# Recognizing a helical surface on a DUF6283 protein

A surface that mixes small hydrophobic side chains with charged ones poses a problem of fit and solvation. A binder must cover the nonpolar parts without crowding them or stripping water from an unpartnered charge. Here that surface belongs to a DUF6283 family protein from Mycobacteriales, and the binder is a 74-residue helical miniprotein. All structures and binding outcomes below come from prediction, not experiment.

Target sequence: MTIRKPAQRPCQSCPYRRDVSSGIWAAEEYAKLRAYDRETAAQPVGLFQCHQADAASPGRRICAGWAGCHGYELLALRLAVVDGRIDAETFQAAANYRSPVPLFHSGADAADHGQAGIDNPSPSA

Starting binder: MKYKNDEEKIEEVLKIFEESVKEIEKEEISPKEVVKRTYERLQKVAKDNPKLVKRLLIMVLDKVIEVIMRRAKQ

Computed backbone of the complex, before any changes:
Amino acid sequence: MTIRKPAQRPCQSCPYRRDVSSGIWAAEEYAKLRAYDRETAAQPVGLFQCHQADAASPGRRICAGWAGCHGYELLALRLAVVDGRIDAETFQAAANYRSPVPLFHSGADAADHGQAGIDNPSPSA
Amino acid sequence: MKYKNDEEKIEEVLKIFEESVKEIEKEEISPKEVVKRTYERLQKVAKDNPKLVKRLLIMVLDKVIEVIMRRAKQ
């Protein structure tokens, strides 16, 4: 309805991809990733949604790299399905998502990589 | 017999969890409302152990999600 299941693969700009260029996002966007490494009960409550693909669609997708990196331990997914913001199929797709490309093992690793390039950005290198 | 203050709190917390699971299975109120009521009850009993409250809430969320997933198969 309003929030769609993850795309089949993370987009090329996804900060969770191990092959993504550093420094292509603002520093504060990278910083948000670290909080999802906390134990489930201490995590942010909001879904991390994709800003890029399917922008013409009425709803945004759950970020595939976020779902693949953090998985079922995401509090935001659990709250979204309990609140009825996503349906059971969408929850299952996100909670069980397996990335076809290598991801960083944590939000901190993804953030460290992305932030390292802010002073020397390499968006396509 | 005499109960330690901590033992009585643990027993009450387990009772709240068990009652929340039963409430989930009844399906008479929304999943969101079950979680909200459970959180409020846990906070009253275990206010001096917020880490325990949060962990028990996560277990309740998982049970609620089991019911939601089961209902989606129907």

The starting binder lays helix 3 across target T40, A41 and the helix bearing R78, V81 and V82, while helix 2 reaches target V82 and D83. Each mutant is compared with the parent sequence, the best design up to that point. Residues belong to the binder unless labelled as the target's.

## The two ends of helix 3

K32->Q + I58->M is strongly disfavored by the calculation. Q32, in helix 2, keeps lysine's contact with target D83 and adds a hydrogen bond. M58, in helix 3, still covers target T40 and A41 and extends to L75. The added contacts do not explain the loss, though giving up a positive charge beside an aspartate or a rigid, branched side chain could contribute.

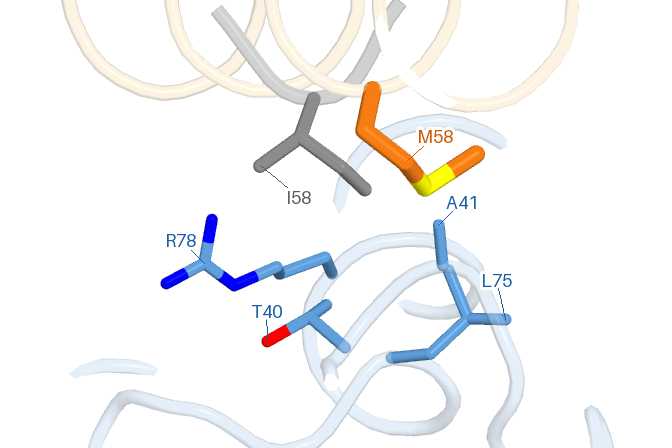
I58->M beside target T40, A41, L75 and R78, with the old side chain gray, the new one orange and target residues blue. Throughout, dashed lines are the polar contacts of just the one model drawn; the text follows the consensus of the predictions, so the two can differ.

K51->A + A72->L is predicted to diminish binding. Position 51 has no lasting target contact in either form. Near the end of helix 3, L72 rests against target A88, which alanine only grazes, but M69 loses target F91. The extra bulk may gain a peripheral contact at the expense of a more useful one.

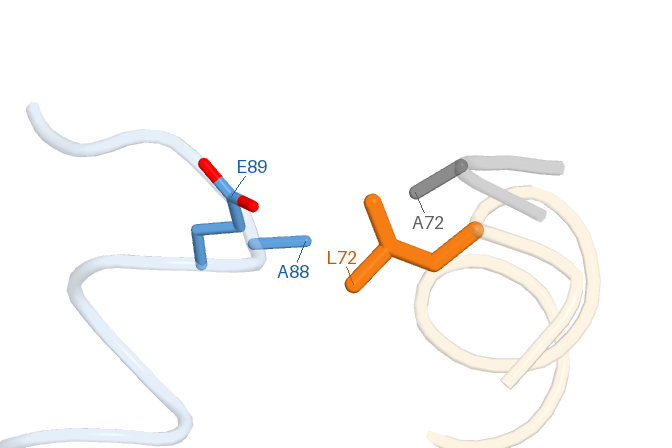
A72->L beside target A88 and E89.

I58->V alone is predicted to bind better and becomes the parent sequence. Valine covers target T40 and A41 just as isoleucine does, with one carbon fewer. A compact side chain presumably lets the helix settle more comfortably on these small residues.

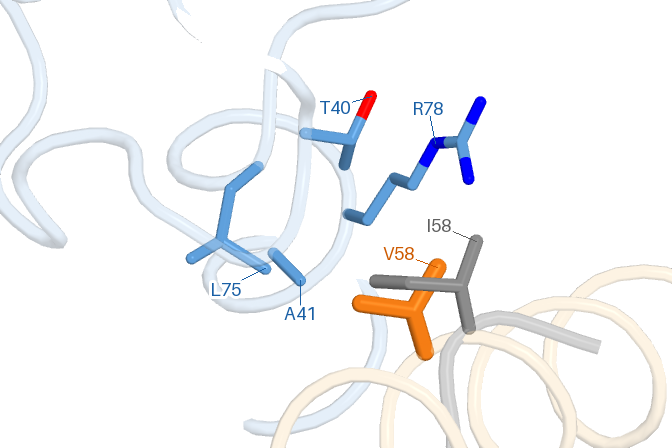
I58->V with target T40, A41, L75 and R78.

The mutant D6->L + K54->M is favored by the calculation, and both substitutions are kept. Position 6, in helix 1, stays clear of the interface. K54 only brushes target A41, whereas M54 packs against it. An uncharged chain plausibly suits alanine's methyl group, although L6 could also contribute through the fold.

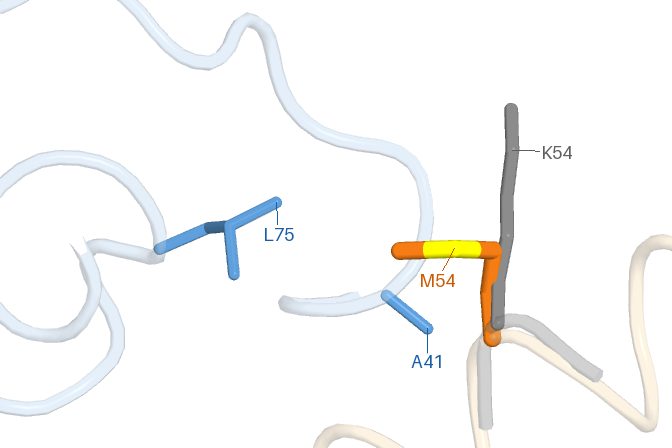
K54->M near target A41 and L75.

E27->G + M69->I is predicted to boost binding, and this pair is also carried forward. Loop position 27 makes no persistent contact before or after. I69 keeps target F91 and exchanges A88 for Q92. Elsewhere, L61 and D62 gain packing against target R78, while V64 leaves V82. The branched isoleucine may reseat the helix, but its effect cannot be separated from the glycine's.

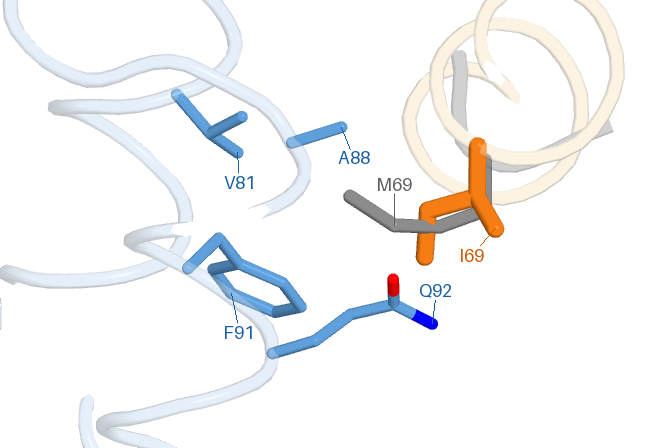
M69->I among target V81, A88, F91 and Q92.

P31->H + I69->M is predicted to be severely damaging. H31, in helix 2, skims target V82 as proline does. M69 touches target A88, F91 and Q92, and V64 regains V82, but L61 and D62 lose their packing on target R78. This largely reverses the preceding shift and suggests that position 69 influences how the helix sits, though histidine may share the cost.

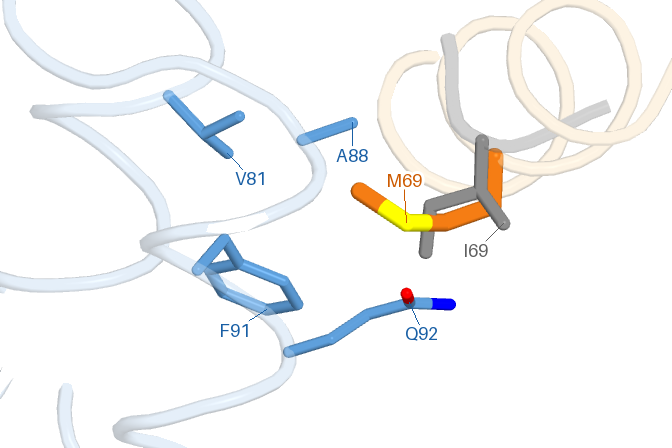
I69->M among target V81, A88, F91 and Q92.

## Helix 3 around target R78

D62->E + I65->V is predicted to be tolerated, with no clear gain, so the parent sequence stays. D62 forms a salt bridge with target R78, whereas the longer E62 barely reaches Y72 and R78. V65 retains target R78, V81 and F91 but releases V82. M54 also loses target A41, and L61 loses R78. The thinner contacts do not account for the even result, which suggests the salt bridge is dispensable in this setting.

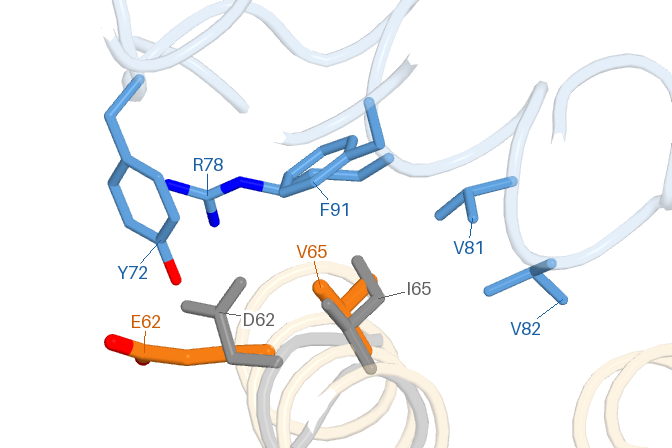
D62->E + I65->V with target Y72, R78, V81, V82 and F91.

The calculation disfavors R55->E + I65->D. R55 pairs with target E39 and lies against A41, while E55 puts a negative charge next to that same glutamate. D65 keeps target R78 and V81 but loses V82 and F91, and D62 no longer packs against R78. Charge repulsion and a carboxylate in a hydrophobic patch are both plausible costs.

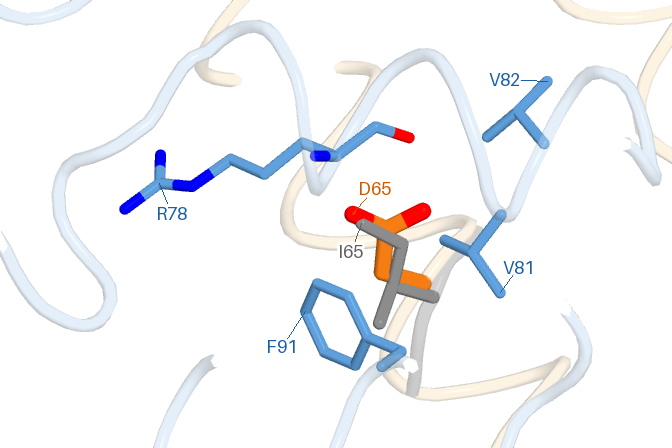
I65->D facing target R78, V81, V82 and F91.

M54->T + I69->V is predicted to bind worse. T54 still meets target A41, but V69 holds only Q92 and loses F91. L61 and D62 give up their packing on target R78. Valine may be too short to reach the aromatic ring, although the more polar threonine could also matter.

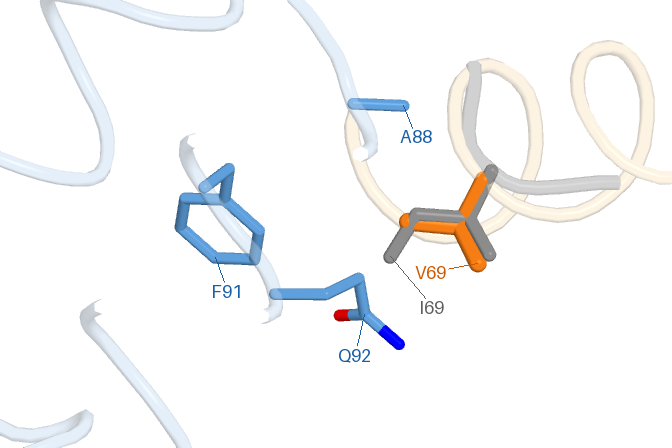
I69->V near target A88, F91 and Q92.

For V58->Y + I69->S, the calculation predicts much weaker binding. Y58 keeps target T40 and reaches R78, donating or accepting a hydrogen bond, but abandons A41. S69 loses target F91 and Q92 and merely grazes A88, while I65 leaves V82. A large ring where valine is favored, together with a small polar group in place of isoleucine, probably unsettles both ends of the helix.

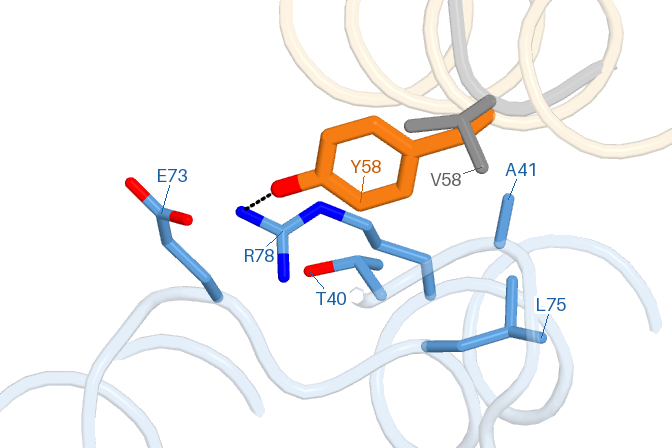
V58->Y with target T40, A41, E73, L75 and R78.

## The rim of the interface

K73->R is predicted to leave binding about the same and is not retained. At the end of helix 3, lysine has no stable partner and arginine just reaches target Q92, so this conservative exchange has little to act on. D62 loses its packing against target R78 here too, which suggests that this contact alone decides little.

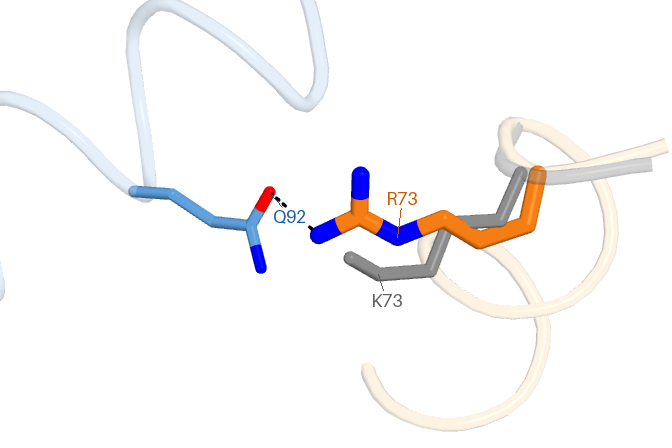
K73->R near target Q92.

P31->R is likewise neutral in the calculation, leaving the parent sequence unchanged. Where proline skims target V82, arginine packs against it and hydrogen-bonds to the backbone of V81 and V82. V64 also regains target V82. Hydrogen bonds at an exposed edge may do little more than replace those made with water.

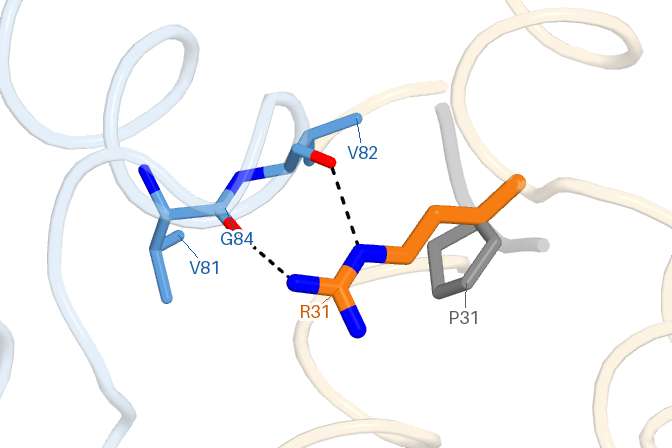
P31->R beside target V81, V82 and G84.

## The backbone and flanks of helix 3

K32->R + L61->P is predicted to diminish binding sharply. In the parent sequence, K32 lies against target D83, and L61 covers R78, L79 and V82. The mutant yields no reliable binding geometry, so its contacts cannot be read. Proline is the likelier cause, since it removes a central leucine and a backbone hydrogen bond in mid-helix, but it is not tested alone.

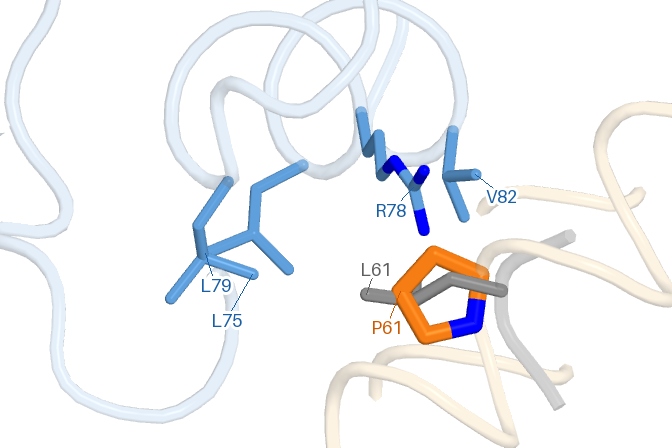
L61->P with target L75, R78, L79 and V82.

I69->P is predicted to be damaging. Isoleucine's contacts with target F91 and Q92 disappear with nothing in their place, and D62 stops packing against target R78. This single substitution shows that position 69 matters to the prediction, probably through both side-chain packing and helix shape.

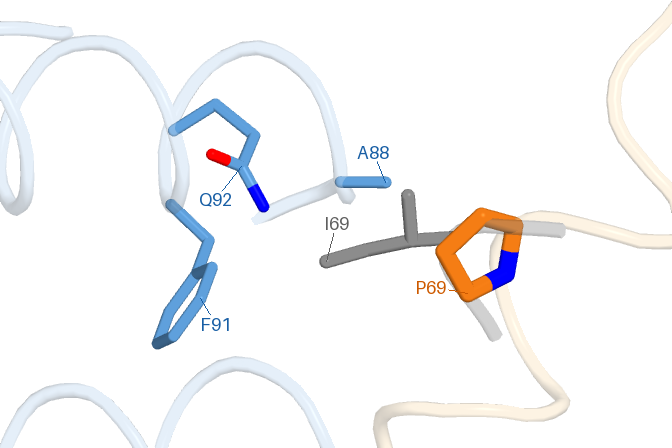
I69->P near target A88, F91 and Q92.

R55->Y + I68->F is heavily disfavored by the calculation. Y55 loses the salt bridge to target E39 and scarcely touches A41. F68 keeps target V81 but trades V82 for A88. K32 gains a salt bridge to target D83, while D62 loses packing on R78. The new ion pair apparently cannot offset the lost one and the altered hydrophobic fit.

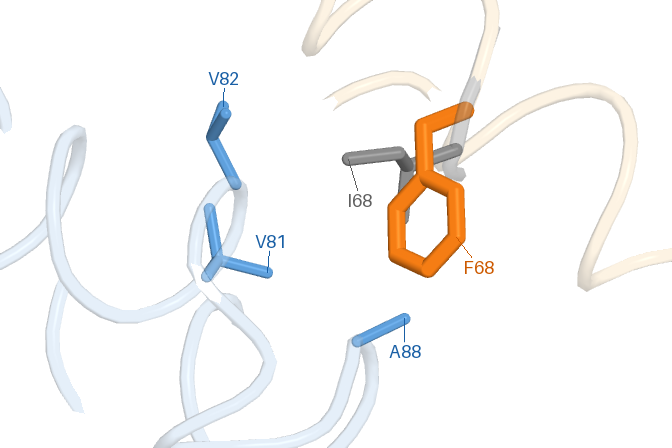
I68->F beside target V81, V82 and A88.

M59->K makes no appreciable difference to predicted binding and is not kept. Neither side chain engages the target, so this position in helix 3 can apparently take a charge without disturbing the interface.

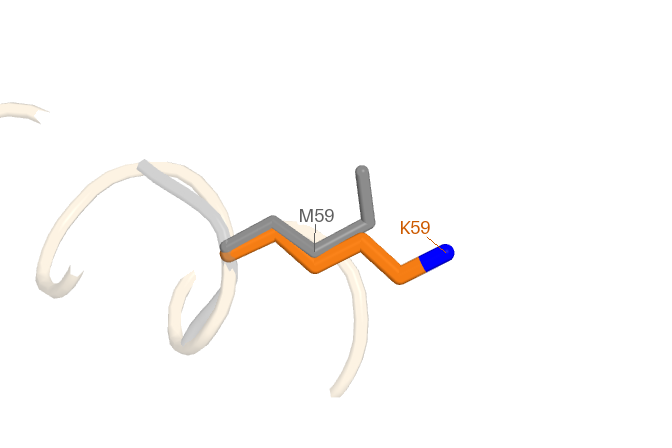
M59->K, with no target residue close enough to be drawn.

R55->M + I68->Y is predicted to bind far worse. M55 has no charge to offer target E39 and only brushes A41. Y68 contacts target V81 but loses V82, and K32 again pairs with target D83. Both mutants with an aromatic residue at 68 also lack R55, so the two costs remain entangled.

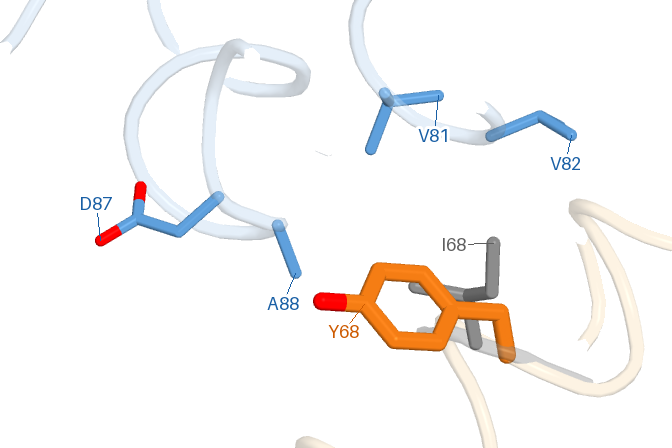
I68->Y with target V81, V82, D87 and A88.

## The assembled interface

The best design carries D6->L + E27->G + K54->M + I58->V + M69->I. It is predicted to bind far better than the starting binder, and its interface is modelled with confidence.

Final binder: MKYKNLEEKIEEVLKIFEESVKEIEKGEISPKEVVKRTYERLQKVAKDNPKLVMRLLVMVLDKVIEVIIRRAKQ

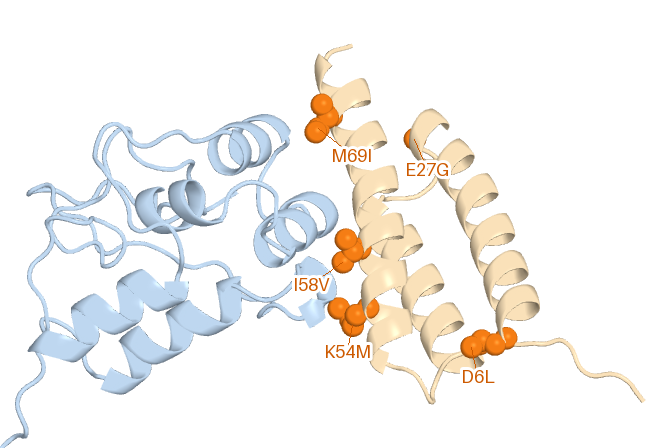
The final complex, with the target pale blue, the binder pale orange and side chains that differ from the start as orange spheres.

The predictions favor an unbroken helix 3 with a closely fitted aliphatic face. M54 and a compact V58 cover the patch at target T40 and A41. L61, I65 and I68 surround target V82 and its neighbors, supported by V35 from helix 2, and I69 reaches target F91 and Q92. Charges complement this face, with R55 opposite target E39, K32 beside D83 and D62 opposite R78, although the last pairing appears negotiable.

The calculation disfavors proline in the binding helix, and it also disfavors mutants carrying larger residues at 58, aromatics at 68, aspartate at 65, shorter side chains or methionine at 69, or a replacement for R55. Most of these cautions rest on paired substitutions. Extra contacts at the rim bring no predicted gain, so the preference appears to be for close fit along the helix.